Recognition of a CoA pyrophosphatase by a helical minibinder

The covered surface of the target, a bacterial CoA pyrophosphatase, combined aliphatic and aromatic side chains with loops bearing charges of both signs. A 90-residue minibinder lay across it on three helices. None of the designs was made or assayed; all structures and binding effects were computed.

Target sequence: MIDPVEVRAALARHPSRILDLGALRPAAVLMPLFVKGGEGWVLLTRRTEDLPHHRGEIAFPGGASHDEDGDLEQTALRETEEEMGIRPADVTLLGRLDDIVSVHDYRVTPYVGTIPHPYPFQVNSAEVAEVIQAPLAVLSDPGRWRREDWRHRGRCHPVHFCTVDEHEVWGLTAAILLQFLQRLGRLPV

Starting binder: MSEAEREYRLMWLLVFILSQEAVRQLEAVDEAYGGGEQGRILRRQLRIEFLRQAIEVLEDMREFARENGIEDPELERSIERDKKALEELQ

In silico complex, binder last:
Amino acid sequence: MIDPVEVRAALARHPSRILDLGALRPAAVLMPLFVKGGEGWVLLTRRTEDLPHHRGEIAFPGGASHDEDGDLEQTALRETEEEMGIRPADVTLLGRLDDIVSVHDYRVTPYVGTIPHPYPFQVNSAEVAEVIQAPLAVLSDPGRWRREDWRHRGRCHPVHFCTVDEHEVWGLTAAILLQFLQRLGRLPV
Amino acid sequence: MSEAEREYRLMWLLVFILSQEAVRQLEAVDEAYGGGEQGRILRRQLRIEFLRQAIEVLEDMREFARENGIEDPELERSIERDKKALEELQ
């Protein structure tokens, strides 16, 4: 069971300062939550292999800000509608997570919101190859996570990978999930 | 996906890891020193160090991509943006 009141409370603490690493480009994503069979679930996508960037990645819906967006919430909602057909009015925003720096010099602001279930998605097949619905219980299970220690110039960096069905979640998406789970007191790693 | 393409994607993961490490270091400086002059000096130095490391990895990736016939327009844009940012800090 996922409780929107609990989620709002976990997200209500003051976000960390946005730290500037240089010429970062603003972007936003939405972590869509829903209740299915009395349990909490997260919506993810698998990107198409045809995109010049992010081929086949498991990701939240989202993208770069446009000048026309009033703020990053509007960026997250606009991109989610474009990719998935989820109307902004159907999203109940619960809060946000800390900004995270991503590849290609993006500063990504993750928003968290609920959507109705079932939802009549209108998937943009040019961008999204697969809709993935992941139970929060699976994402919270330490047995679904593995750690690799990556070495670069004498330094070791732990990298976490989560298995969901036949998919592997890592990188930016895994980092966002782990921050969310940490705030809920459900960190599996 | 070819072995070279997979390795190239993992090199992008290394760039991501470096940025996360830099953010953690900046947060630690901010917590320890706040907005004072020492904090500003240390944050600037950490940003310079990150940009130098990132550019070094990105340039290694460019050589790898050329050797393996991998085309990635975002790579050149990332190098250009990071070099410009580094120049502006110096």
């Amino acid at each position: 069971m996922i409780d929107p009141v609990e989620v709002r409370a976990a997200l209500a603490r003051h976000p960390s300062r946005i730290l500037d690493l240089g010429a970062l480009r603003p972007a936003a994503v939405l972590m869509p939550l829903f209740v299915k069979g009395g349990e909490g679930w997260v919506l993810l996508t698998r990107r198409t292999e045809d995109l010049p960037h992010h081929r086949g990645e498991i990701a939240f819906p989202g993208g770069a800000s446009h000048d026309e967006d009033g703020d990053l919430e509007q960026t997250a909602l606009r991109e989610t509608e474009e990719e998935m057909g989820i109307r902004p009015a159907d999203v109940t925003l619960l809060g946000r997570l800390d900004d995270i720096v991503s590849v290609h010099d993006y500063r990504v602001t993750p928003y968290v919101g609920t959507i109705p279930h079932p939802y009549p998605f209108q998937v943009n097949s040019a961008e999204v190859a697969e809709v993935i619905q992941a139970p929060l219980a699976v994402l919270s299970d330490p047995g679904r996570w593995r750690r690799e220690d990556w070495r670069h110039r004498g330094r070791c960096h732990p990298v976490h990978f989560c298995t969901v069905d036949e998919h592997e979640v890592w990188g930016l998406t895994a980092a966002i999930l782990l921050q969310f789970l940490q705030r809920l007191g459900r960190l599996p790693v | 996906m070819s072995e070279a393409e997979r390795e190239y994607r993992l090199m992008w993961l290394l760039v991501f890891i470096l940025s996360q490490e830099a953010v953690r270091q900046l947060e630690a400086v901010d917590e320890a020193y706040g907005g004072g002059e020492q904090g500003r000096i240390l944050r600037r130095q950490l940003r310079i160090e990150f940009l130098r490391q990132a550019i070094e990895v990105l340039e290694d990736m460019r050589e790898f991509a050329r050797e393996n016939g991998i085309e990635d327009p975002e790579l050149e844009r990332s190098i250009e943006r990071d070099k410009k940012a580094l120049e502006e800090l110096q």

Each trial altered the baseline, meaning the best design so far. Substituted residues are always the binder's, and their contact partners the target's.

Trial 1. The variant combining Phe16 to Leu and Asp82 to Phe was predicted to bind far more strongly. Leu16, on the first helix, kept Ile100, Leu172 and Ala175 but released Ser102 and Gly171. On the third helix, Asp82 had faced the like charge of Asp105, whereas Phe82 lay against Leu24, Val101 and Asp105. Exchanging repulsion for nonpolar contact plausibly helped, but the binder also shifted and neither substitution was tried alone. Both entered the baseline.

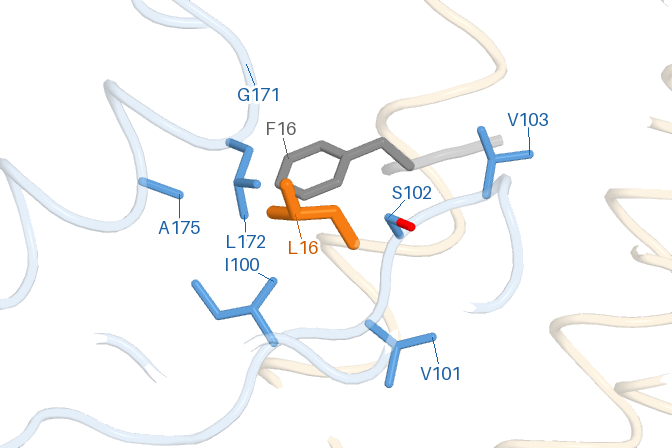
Phe16 to Leu, with the old side chain gray, the new orange, and target residues including Ile100, Leu172 and Ala175 blue. Dashes in these pictures mark polar contacts in a single prediction; a bond that most other predictions lack is treated as absent in the text.

Trial 2. The computed outcome of Arg6 to Gly was a large loss of binding. Arginine had paired with Glu148, despite nearby Arg146; glycine held no lasting contact, and the binder moved. The missing salt bridge and glycine's poor helix propensity may both have mattered.

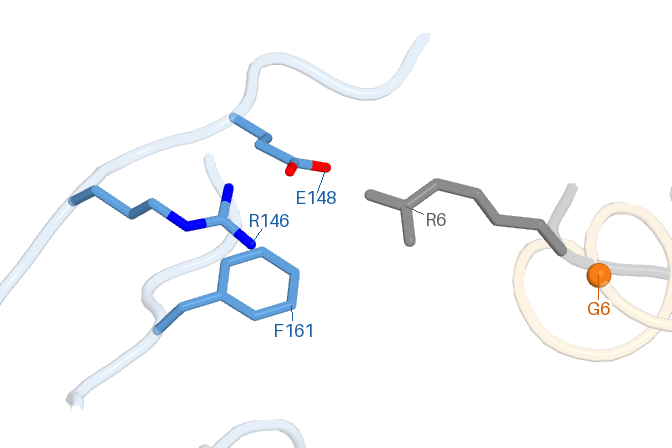
Arg6 to Gly, beside target Arg146 and Glu148.

Trial 3. With Leu26 to Arg, the binder was expected to bind far less strongly than the baseline. Leucine had rested against Arg17, so charge repulsion was a possible cause, but the variant could not be placed reliably.

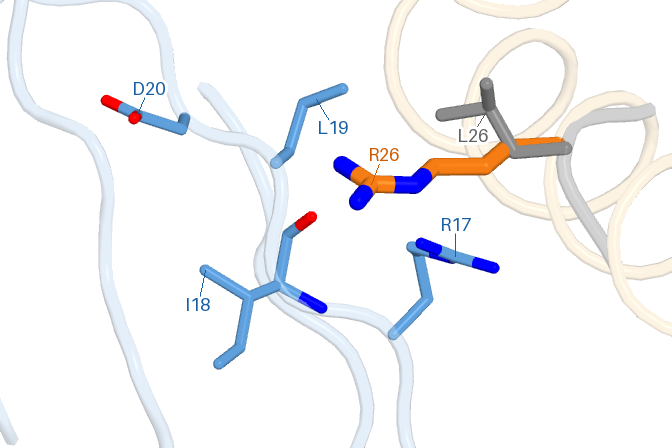
Leu26 to Arg, overlaid on the baseline pose near target Arg17 and Leu19.

Trial 4. For Ser19 to Val, the prediction was sharply reduced binding. Both side chains touched Val101, but only serine could hydrogen-bond to its backbone. The hydroxyl was apparently worth more than added nonpolar bulk.

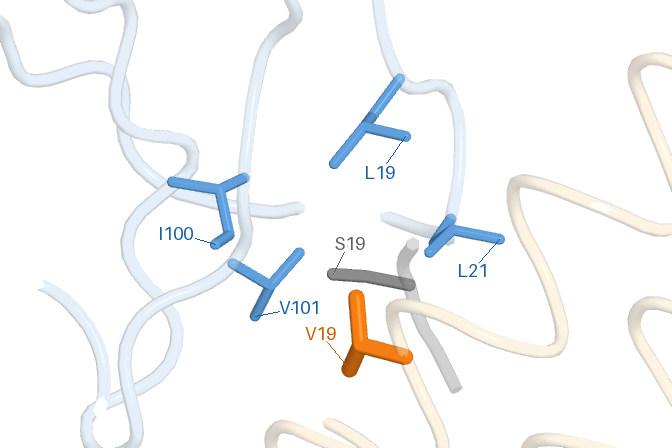
Ser19 to Val, beside target Ile100 and Val101.

Trial 5. Val23 to Asn was flagged as a predicted affinity loss. Valine had packed against Arg17 and Asp98; asparagine instead hydrogen-bonded to the backbone of Asp99. That bond probably did not repay the lost packing and the cost of desolvating an amide.

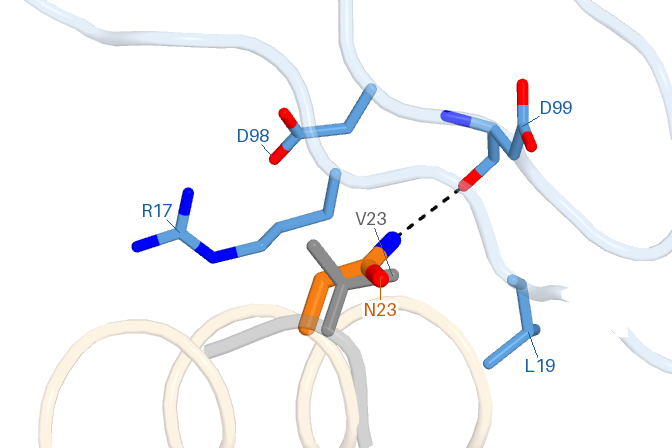
Val23 to Asn, near target Arg17, Asp98 and Asp99.

Trial 6. Under Arg9 to Glu and Ala85 to Gly, modelled target engagement fell far below the baseline. Position 9 stayed against Trp170 but lost its salt bridge to Glu57, now a like charge. Position 85 only grazed Ala23 in either form. Charge reversal seemed the likelier cause, although glycine could also have loosened the third helix.

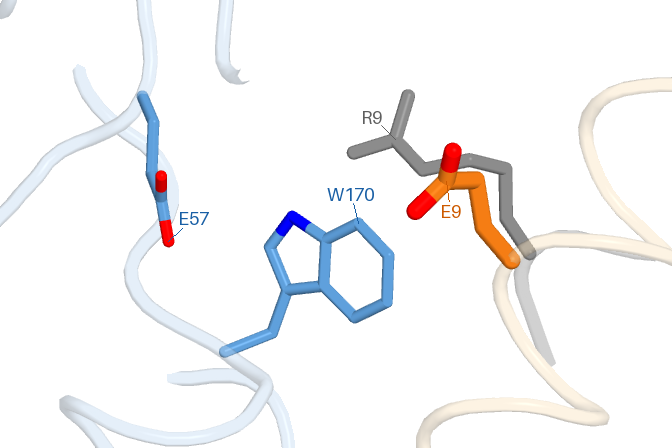
Arg9 to Glu, beside target Glu57 and Trp170.

Trial 7. The Ser78 to His variant was predicted to have much lower affinity. Serine had hydrogen-bonded to Asp105 and the backbone of Val103. An imidazole ring may have been too large for that space, though no dependable placement emerged to show it.

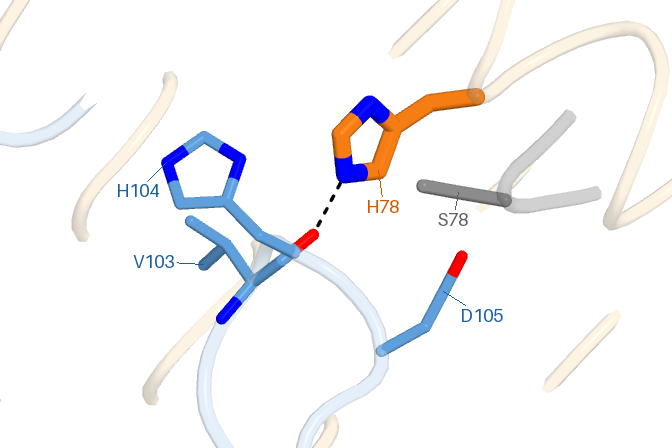
Ser78 to His, near target Val103, His104 and Asp105.

Trial 8. The computed outcome of Asp60 to Leu with Arg81 to Gln was a large loss of binding. Their respective salt bridges to Arg153 and Asp105 disappeared, and the binder shifted. Glutamine's hydrogen bonds to Arg25 and the Ala23 backbone apparently did not compensate, but each substitution's share remained unknown.

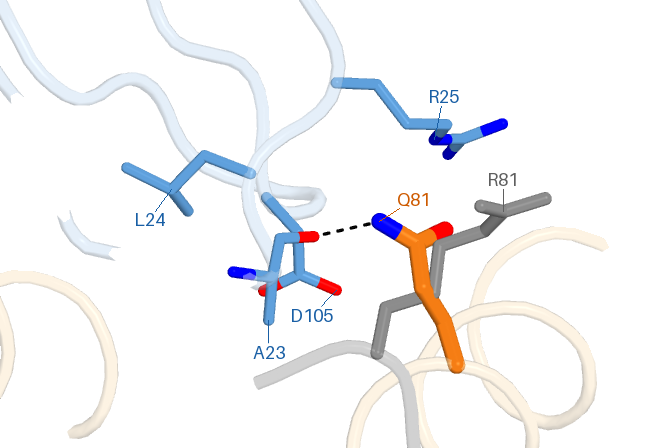
Arg81 to Gln, near target Ala23, Arg25 and Asp105.

Trial 9. With Leu16 to Trp, the binder was expected to bind far less strongly than the baseline. Tryptophan kept Ile100 and Ala175 but lost Leu172, and binder Ser19 lost its hydrogen bond to target Val101. The indole was probably too bulky for this nonpolar patch.

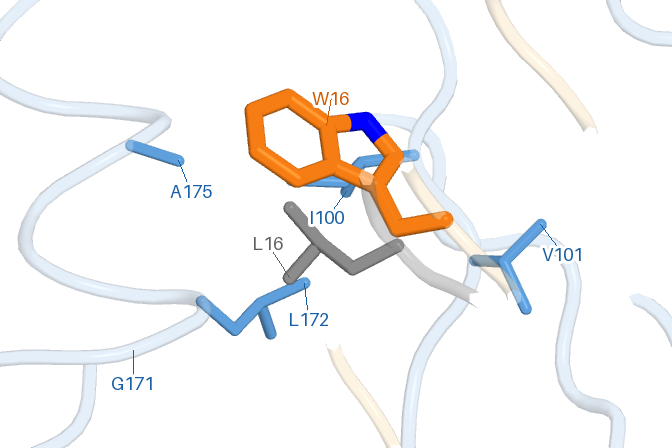
Leu16 to Trp, among target Ile100, Leu172 and Ala175.

Trial 10. For Val15 to Ala with Glu88 to Lys, the prediction was greatly reduced binding. Alanine scarcely reached Val101 and Val103, which valine had packed against, and lysine gave up glutamate's hydrogen bond to the Ala23 backbone. Either loss could have contributed.

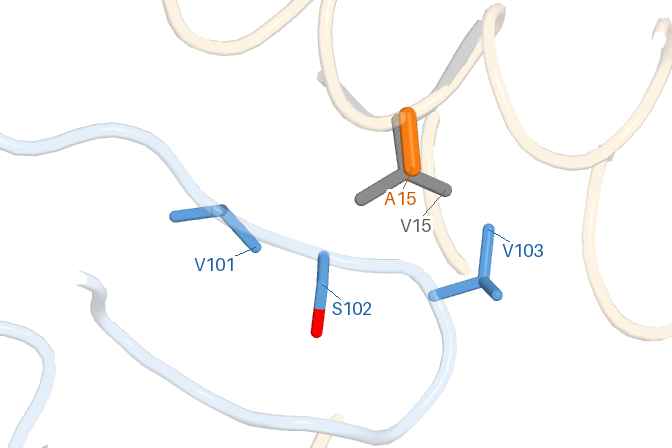
Val15 to Ala, beside target Val101 and Val103.

Trial 11. Leu13 to Asn was flagged as a predicted affinity gain. Leucine had touched Val159, Trp170 and Gly171; asparagine kept only Trp170. Elsewhere, binder Leu10 reached target Trp170 and binder Glu74 paired with target Arg25. The smaller residue may have let its neighbours settle, but both new contacts had also appeared in poorer variants and did not fully explain the gain. Asn13 joined the baseline.

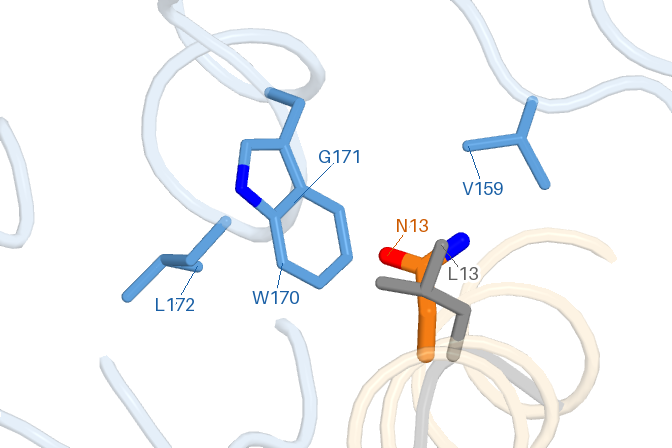
Leu13 to Asn, near target Val159, Trp170 and Gly171.

Trial 12. Under Leu10 to Val and Leu51 to Phe, modelled engagement was reduced relative to the new baseline. The shorter valine retained Trp150 and Trp170 but lost Val159, while position 51, on the second helix, stayed against Leu21. Thinner packing was a plausible cause, though the two effects were not separated.

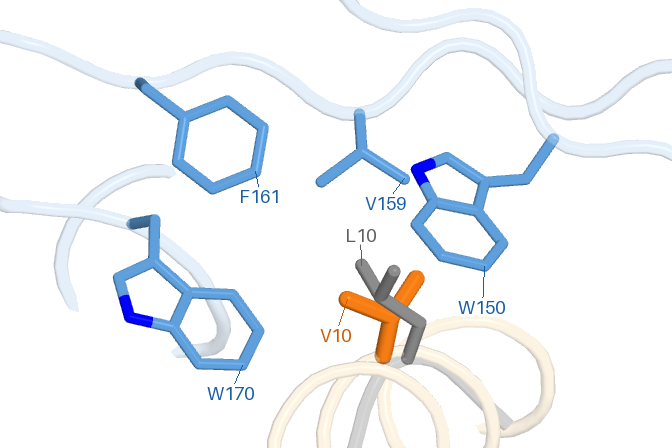
Leu10 to Val, among target Trp150, Val159 and Trp170.

Trial 13. The Glu88 to Ile variant was predicted to preserve affinity. In this baseline glutamate merely brushed Gly22 and Ala23, and isoleucine only Ala23, suggesting that this end of the third helix contributed little. The substitution was not retained.

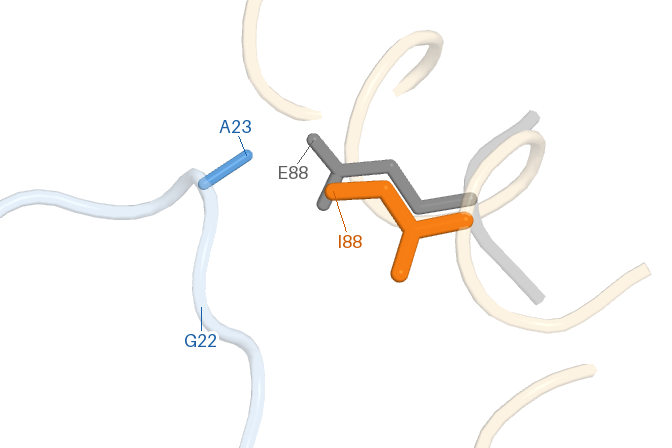
Glu88 to Ile, beside target Gly22 and Ala23.

Trial 14. The computed outcome of Ser78 to Ala with Glu88 to Leu was a loss of binding. Alanine still met His104 and Asp105 but could not hydrogen-bond to the latter, while Leu88 hardly reached Ala23. Since position 88 had tolerated isoleucine, the missing hydroxyl was the more probable cause.

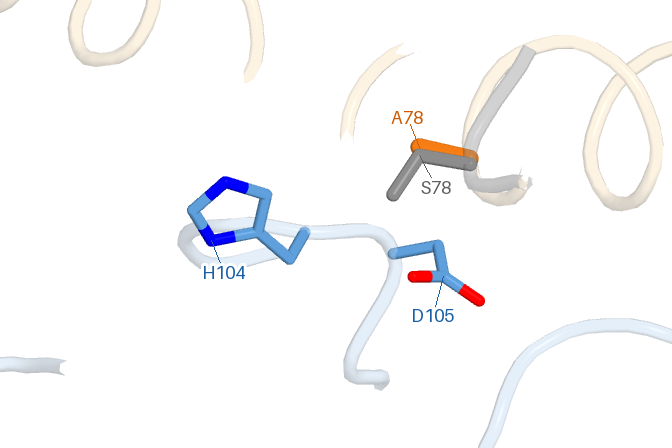
Ser78 to Ala, beside target His104 and Asp105.

Trial 15. With Ile17 to Phe and Glu88 to Tyr, the binder was expected to bind about as strongly as the baseline. Phenylalanine pressed against His157 and Pro158, which isoleucine had only skimmed, and tyrosine found no steady partner. Losses elsewhere, including the salt bridge from binder Glu56 to target Arg153, may have offset the added packing. Neither substitution was kept.

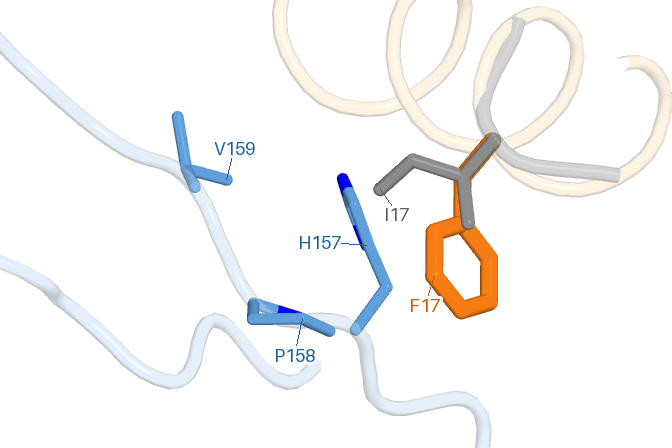
Ile17 to Phe, near target His157, Pro158 and Val159.

Trial 16. For Val15 to Thr, the prediction was reduced binding. Both residues made only glancing contact with Val101, so the local contacts offered little explanation. A hydroxyl may have been unwelcome beside this nonpolar residue, and several contacts lapsed elsewhere, including binder Leu10 with target Trp170.

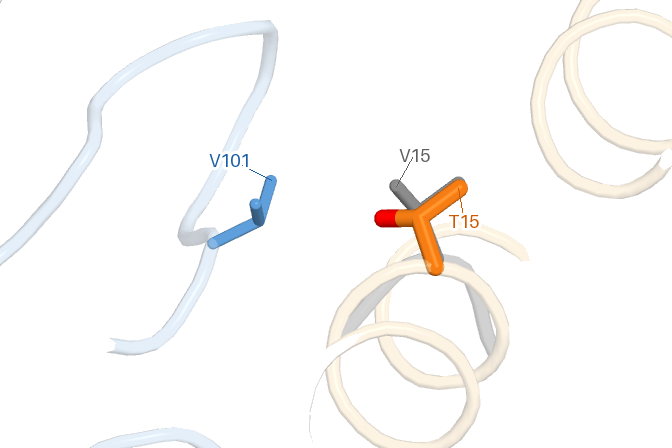
Val15 to Thr, beside target Val101.

Trial 17. Arg6 to Ser with Asn13 to Lys was flagged as a large predicted affinity loss. Lysine kept Trp170 and gained a salt bridge to Glu57, while serine forfeited arginine's bridge to Glu148. The result echoed that of glycine at position 6, although a penalty from lysine could not be excluded.

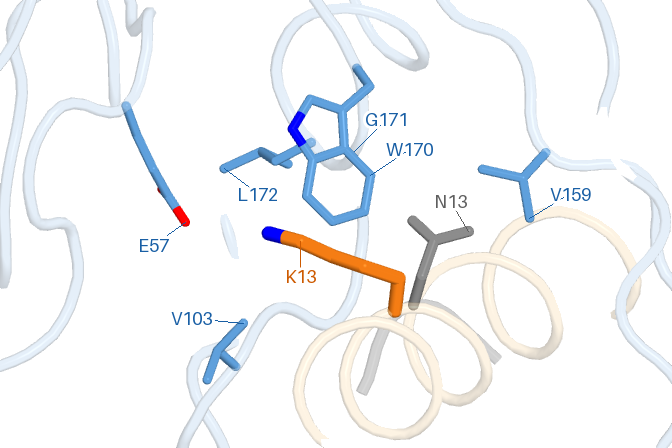
Asn13 to Lys, near target Glu57 and Trp170.

The best design was that of trial 11, carrying Leu13 to Asn, Phe16 to Leu and Asp82 to Phe. It was predicted to bind far better than the starting design.

Final binder: MSEAEREYRLMWNLVLILSQEAVRQLEAVDEAYGGGEQGRILRRQLRIEFLRQAIEVLEDMREFARENGIEDPELERSIERFKKALEELQ

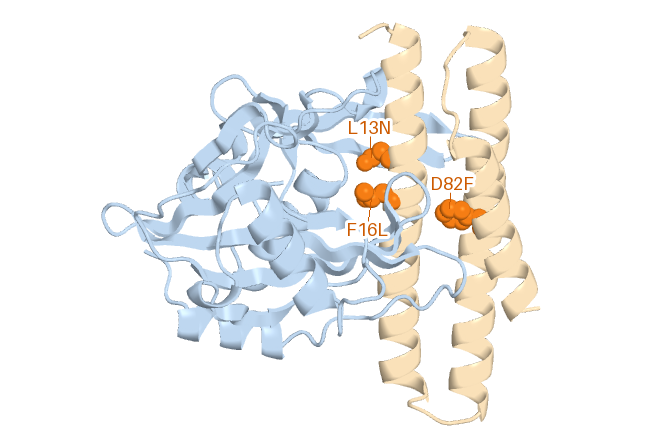
The final complex, with the target pale blue, the binder pale orange and the substituted side chains as orange spheres.

The predictions favored fitted nonpolar side chains around target Ile100 and Val101: binder Leu16, Val15 and, introduced together with Leu16, Phe82. They also favored binder Val23 against target Arg17 and Asp98, and binder Asn13, probably with Leu10, beside target Trp170. Small hydrogen-bonding serines suited binder positions 19 and 78.

Among charges, the predictions most clearly favored binder Arg6 opposite target Glu148. Paired substitutions also supported binder Arg9, Asp60 and Arg81 opposite target Glu57, Arg153 and Asp105, respectively. Binder position 88 appeared tolerant of isoleucine or tyrosine. The choices predicted to be worth avoiding were extra bulk at binder positions 16, 19 and 78, polar replacements at 15 and 23, and new charges facing like ones on the target.